The target is an anti-sigma factor antagonist from Comamonadaceae.

Target sequence: MILEQLVRDDVVILKIKGRVDSTNSSEIERAALELIDAGNKRFIFDLSSMDYISSAGLRVILLTGKKLRACKGKMVLMEMREMVKDVFEMSGFLSLFAAAESLDEALKLV

Starting nanobody, numbered sequentially along the chain: DVQLQASGGGSVQAGGSLRLSCVASQNISSFLLMGWYRQVPGSQRERVALINDRRIYYAGSVEGRFTISRDNAKNSIYLQMNNLKPEDSAVYYCRAIGDDEYWGQGTQVTVSS

Predicted structure:
Amino acid sequence: MILEQLVRDDVVILKIKGRVDSTNSSEIERAALELIDAGNKRFIFDLSSMDYISSAGLRVILLTGKKLRACKGKMVLMEMREMVKDVFEMSGFLSLFAAAESLDEALKLV
Amino acid sequence: DVQLQASGGGSVQAGGSLRLSCVASQNISSFLLMGWYRQVPGSQRERVALINDRRIYYAGSVEGRFTISRDNAKNSIYLQMNNLKPEDSAVYYCRAIGDDEYWGQGTQVTVSS
């Protein structure tokens, strides 16, 4: 799993590559929480290179979204592959978050 | 470690029926979801049907013909495939999502016209 961070203007883009499970989800959690603590309120999770997400990974995404809602921030999930989207849909979490098919769309929603 | 054993594939004529089974080596109520995917050589695996304790999903191409079910006591999911078409011919894979992702070995379904 590779986590890439880009902060431009006041938008955070977190790109997550590969497989997310209980062995590596805490890295995403720490990065997101540090950026929220630094005052960032507009988050895009770029999931275009994510192959898999476990229950542990979903919990981190949910926690991040919950913290952003508490500070009137925004979070958008971008470019989910079908197999990853299945996990979000079947868990019922997809209805809790904005989803986008491109970066341009995601930028309009944050 | 979780093992998934898929079975029930075979050859049938169009209009026929098959029932696939997938047995897990652990209690399936702990999984976030389970389901069936299929793959034709040279293509990516495609979603067929998904199930958990709250929701069921079917691909549009199989809705009304296929039924997914689970039996927690037997740690199993099933796919009842009715009114089979040649386009349904593929290797069918069982998948489970929990702490990690698990795939079964696949079972071949062949539908002749």

All structures and outcomes here were computed, and none rests on a binding measurement.

The first variant was L32→I + L33→F + Y57→K. In the binder's CDR1, L32 touched target L58 and L33 touched V87 and M90, while Y57 in CDR2 grazed M90. The combination was expected to enhance affinity greatly and became the best design so far. I32 moved to target S55 and S91, F33 retained V87 and M90, and K57 formed salt bridges with D86 and E89. Charge pairing and a larger hydrophobic side chain may both have helped.

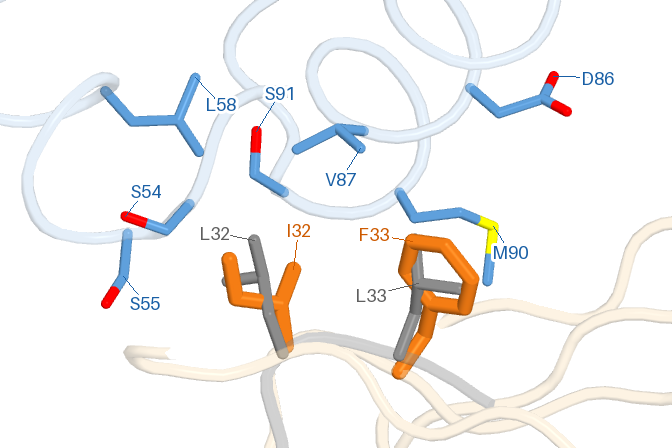
L32→I + L33→F near target L58, V87, M90 and S91, with old side chains gray, new ones orange and target residues blue. The close-ups each come from a single predicted structure, whose polar contacts are dashed; the description keeps to bonds found in a majority of the models.

L50→F + R55→Y + E101→D came next. In CDR2, L50 lay against target D86 and M90, and R55 touched M90 and hydrogen-bonded to the E89 backbone; E101 in CDR3 engaged target R19 and Y52. This variant was expected to reduce affinity. D101 kept the same partners, but F50 lost M90 and Y55 lost the hydrogen bond, suggesting a poorer CDR2 fit.

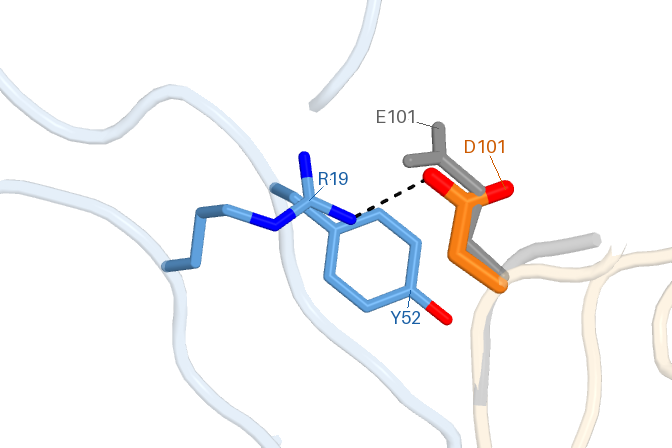
E101→D beside target R19 and Y52.

I32→F enlarged the side chain resting on target S55 and S91. Reduced affinity was expected. F32 reached target L58, V87 and S91, but binder K57 lost its salt bridge to D86. With other contacts gained as well, the cause was unclear.

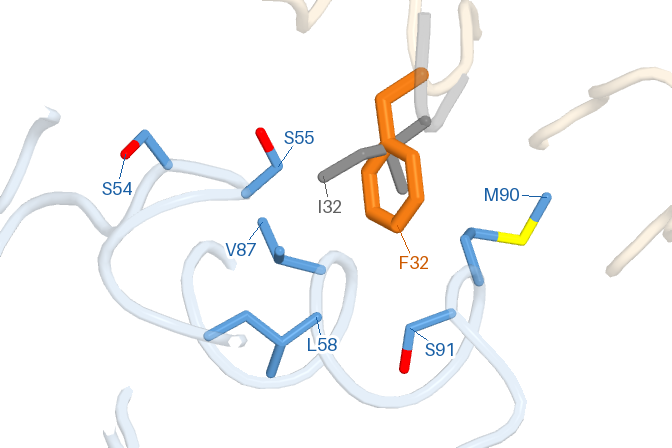
I32→F among target S55, L58, V87 and S91.

I32→D + N52→R + R95→K altered all three loops. I32 touched target S55 and S91, N52 hydrogen-bonded to the M90 backbone, and R95 brushed Y52 and M83. Affinity was expected to fall sharply. No reliable binding arrangement emerged, perhaps because new charges sat poorly beside the target's hydrophobic patch.

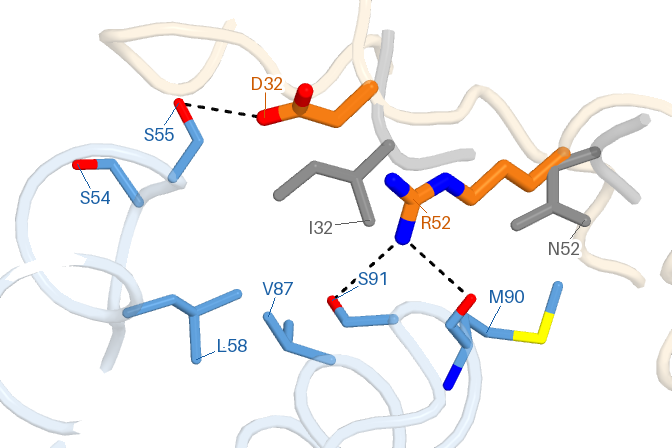
I32→D + N52→R near target S55, M90 and S91.

F33→N replaced the ring covering target V87 and M90, and was expected to reduce affinity. N33 touched only M90. A small polar amide probably covered these nonpolar side chains less well.

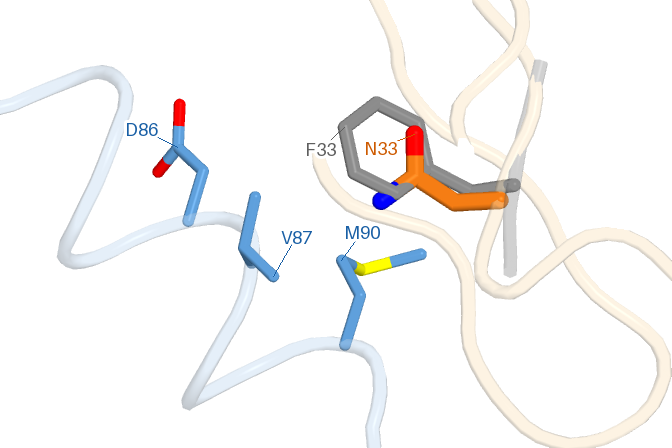
F33→N beside target V87 and M90.

In N52→W + D99→Y + E101→Y, the original residues all made polar contacts with the target: N52 with the M90 backbone, D99 with S54 and S55, and E101 with R19 and Y52. A large reduction in affinity was expected. The complex could not be modelled with confidence. Bulky rings may have disrupted these contacts, and tyrosine could not supply the salt bridge to R19.

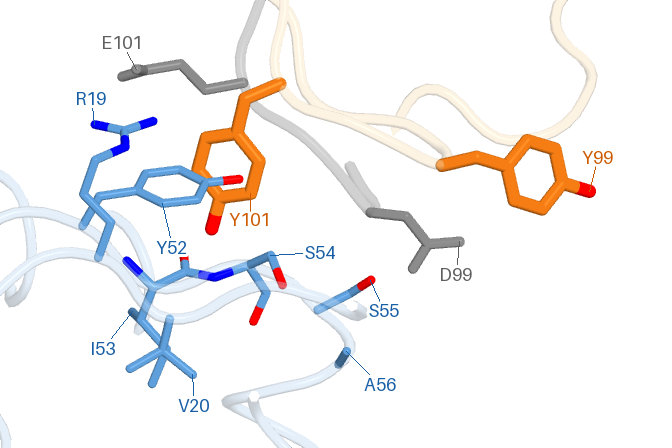
D99→Y + E101→Y, laid onto the earlier design's pose, near target R19, Y52, S54 and S55.

R95→Y changed a CDR3 residue that only skimmed target Y52 and M83. It was expected to enhance affinity and was carried forward. Y95 settled against M83, whose nonpolar side chain plausibly suited the ring better than a charge, although this contact did not persist in later models.

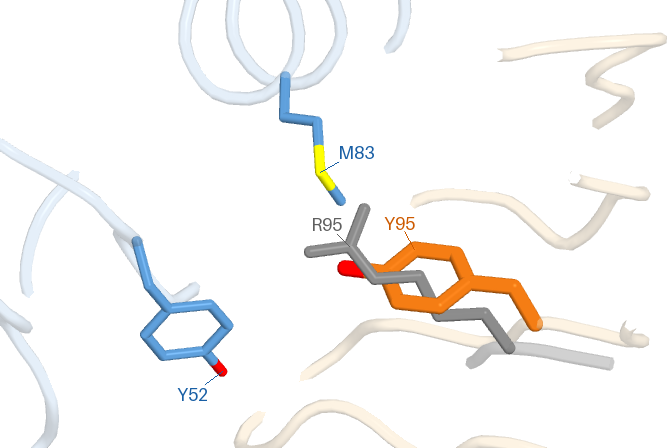
R95→Y beside target Y52 and M83.

M34→L + R55→L + I97→F followed. M34 in CDR1 had no stable target contact, R55 touched target M90, and I97 in CDR3 touched Y52 and V87. Affinity was expected to rise, making this the best design so far. L34 still had no steady partner and L55 stayed on M90, while F97 added target S54 and L58 to the isoleucine's contacts. Fuller hydrophobic packing was a likely reason, though no substitution was tested alone.

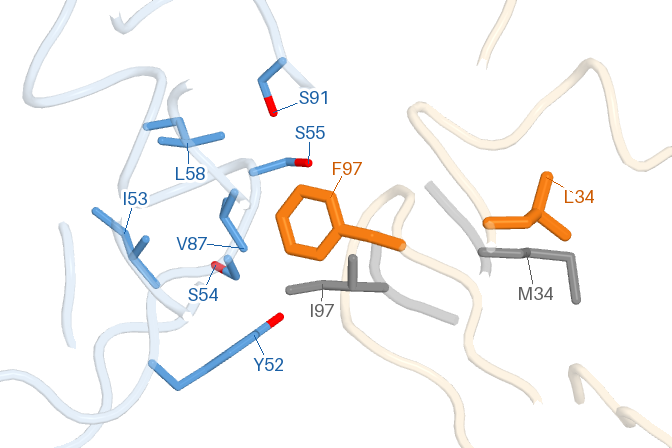
I97→F + M34→L, shown with target Y52, S54, L58 and V87.

F97→Q exchanged the ring lying among target Y52, S54, L58 and V87 for an amide. The expected result was a steep drop in affinity. Q97 kept Y52 and hydrogen-bonded to the target I53 backbone, but lost the other partners. That bond apparently could not compensate for the hydrophobic packing given up.

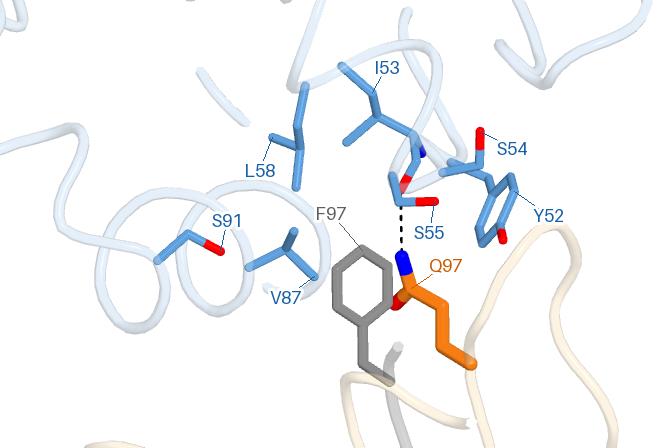
F97→Q among target Y52, I53, S54, L58 and V87.

N52→L substituted the CDR2 residue that touched target M90 and hydrogen-bonded to its backbone. This was expected to reduce affinity greatly, and no dependable pose was found. Leucine is close to asparagine in size but has no side-chain hydrogen-bonding group, suggesting that the polar contact helped anchor the loop.

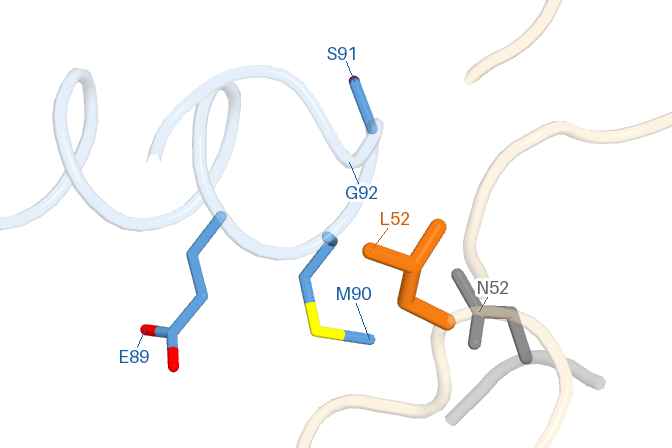
N52→L, laid onto the earlier design's pose, near target M90 and S91.

The next variant was F33→Y + F97→V + D99→Y. On the target, F33 covered V87 and M90, F97 spanned Y52, S54, L58 and V87, and D99 made a backbone-to-backbone hydrogen bond with S55. Much lower affinity was expected. Y33 kept its partners and Y99 shifted to target S22 and S54, but V97 reached only Y52. Valine was probably too small, though the other substitutions may have contributed.

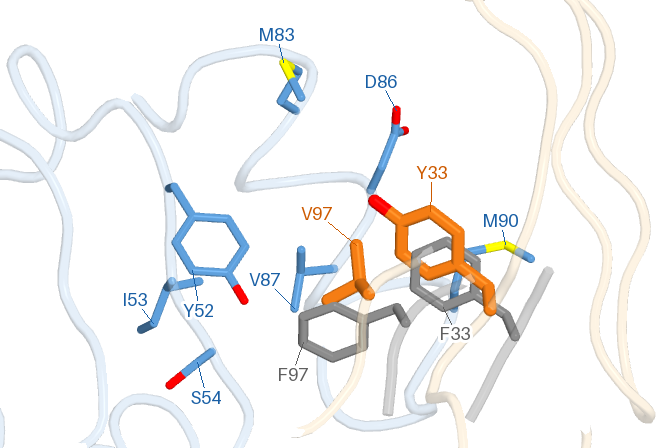
F97→V + F33→Y near target Y52, S54, V87 and M90.

Y95→F removed the hydroxyl from a residue now only lightly touching target Y52 and V87. Affinity was expected to decline steeply. F95 rested on target M83, while binder Y37 lost M83 and binder D100 lost target Y52. The hydroxyl may have helped position neighbouring residues, but the contacts did not explain so large an effect.

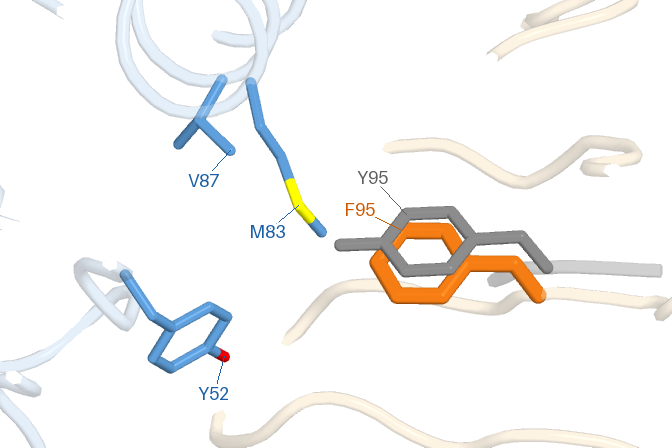
Y95→F near target Y52, M83 and V87.

L50→I + L55→N + D100→T involved the leucines on target M90, with L50 also touching D86, and the CDR3 aspartate that lay against and hydrogen-bonded to target Y52. Together they were expected to reduce affinity. I50 and N55 kept their partners, but T100 retained only the hydrogen bond, and binder R54 lost its bond to the M90 backbone. These small losses may have added up.

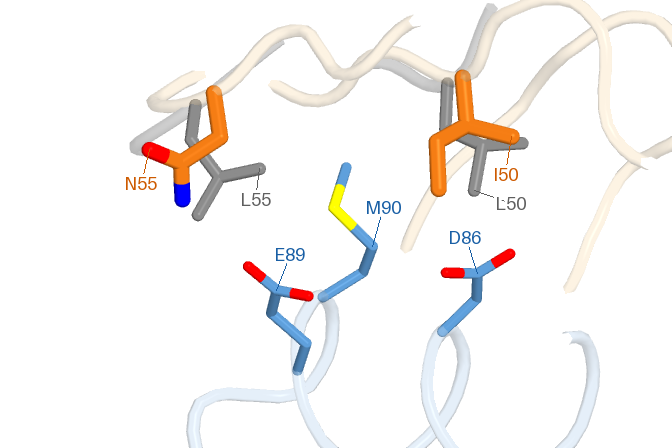
L50→I + L55→N near target D86, E89 and M90.

F33→L + F97→Y + D100→G changed the ring on target V87 and M90, the ring between Y52 and L58, and the aspartate bonded to Y52. The models pointed to greatly reduced affinity. L33 and Y97 kept their partners, and Y97 added a hydrogen bond to the target I53 backbone, but G100 scarcely reached Y52. Losing the aspartate, shrinking residue 33 or burying a hydroxyl could each have been costly.

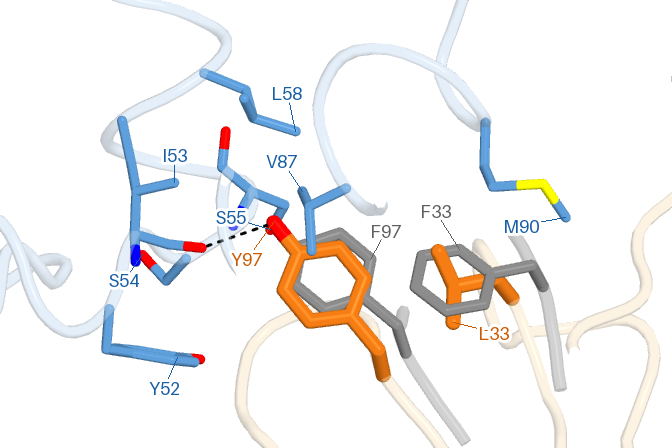
F97→Y + F33→L among target Y52, I53, L58, V87 and M90.

In L55→F + Y95→G + D99→Q, the outgoing L55 touched target M90, Y95 grazed Y52 and V87, and D99 bonded to the S55 backbone. Affinity was expected to decrease. F55 extended to target G92, but G95 had no stable contact, Q99 lost the hydrogen bond, and binder F97 slipped off S54 and L58. A rearranged CDR3 may have outweighed the added contact.

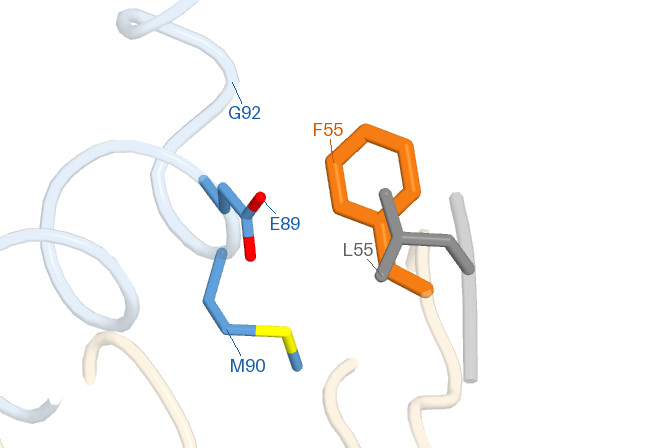
L55→F beside target M90 and G92.

R54→S + Y95→N + G98→R was also tried. R54 in CDR2 hydrogen-bonded to the target M90 backbone, Y95 brushed Y52 and V87, and the G98 backbone in CDR3 bonded to target S55. A marked loss of affinity was expected. The binder could not be placed reliably; serine may have been too short to reach M90, or arginine too bulky for the glycine's place.

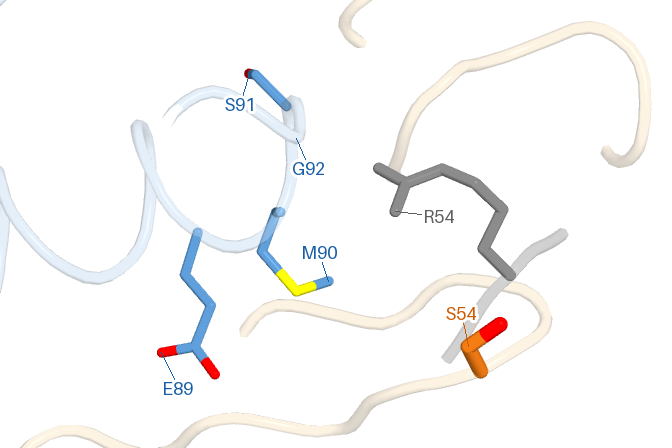
R54→S near target M90, S91 and G92.

F33→Y + I51→L + L55→K centred on target M90, which F33 covered along with V87, I51 in CDR2 grazed, and L55 rested against. Affinity was expected to stay about the same, and the substitutions were not kept. Y33 and L51 preserved the old contacts, while K55 touched M90 and formed a salt bridge with target E89. The changes were either individually tolerated or offset one another.

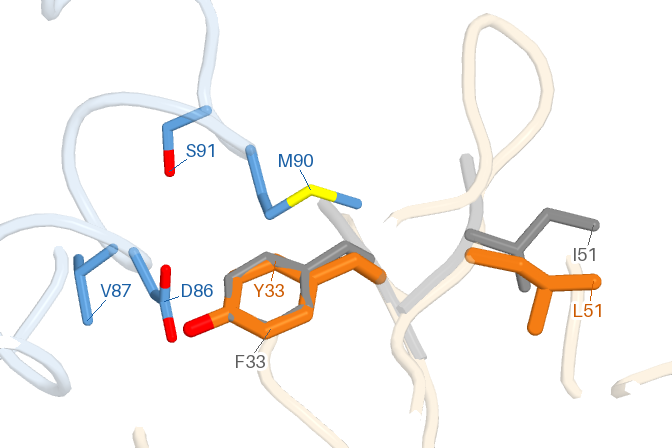
F33→Y + I51→L near target V87 and M90.

The best design overall carried L32→I + L33→F + M34→L + R55→L + Y57→K + R95→Y + I97→F. It had a confidently modelled interface and was expected to enhance affinity greatly over the starting nanobody.

Final sequence: DVQLQASGGGSVQAGGSLRLSCVASQNISSFIFLGWYRQVPGSQRERVALINDRLIKYAGSVEGRFTISRDNAKNSIYLQMNNLKPEDSAVYYCYAFGDDEYWGQGTQVTVSS

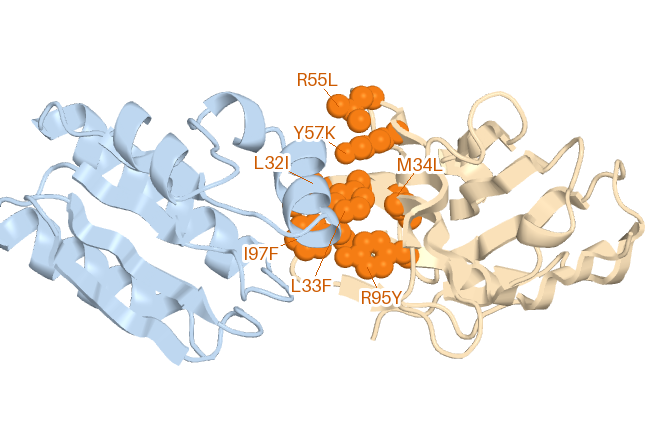
The whole final complex, with the target pale blue, the binder pale orange and side chains differing from the start as orange spheres.

The predictions favored hydrophobic cover for the target's helical patch. Binder position 97 did best with phenylalanine spanning target Y52, L58 and V87, and position 33 with an aromatic ring on V87 and M90. Leucines at 50 and 55 also covered M90, although 55 appeared more tolerant. Isoleucine was preferred to phenylalanine at 32, and tyrosine to arginine or phenylalanine at 95. Framework Y37 and W103 lay against target M83 in the final model.

Around this patch, the favored design had complementary charges: binder R47 and K57 faced target E82, D86 and E89, and binder E101 paired with R19. Binder N52 and R54 hydrogen-bonded to the target M90 backbone, the backbones of G98 and D99 met target S55, and D100 engaged target Y52. The predictions argued against polar amides at binder positions 33 and 97, replacing N52, and removing the Y95 hydroxyl. Shrinking residue 97 or altering residues 98 to 101 also looked unfavorable, though those changes were only tried in combinations.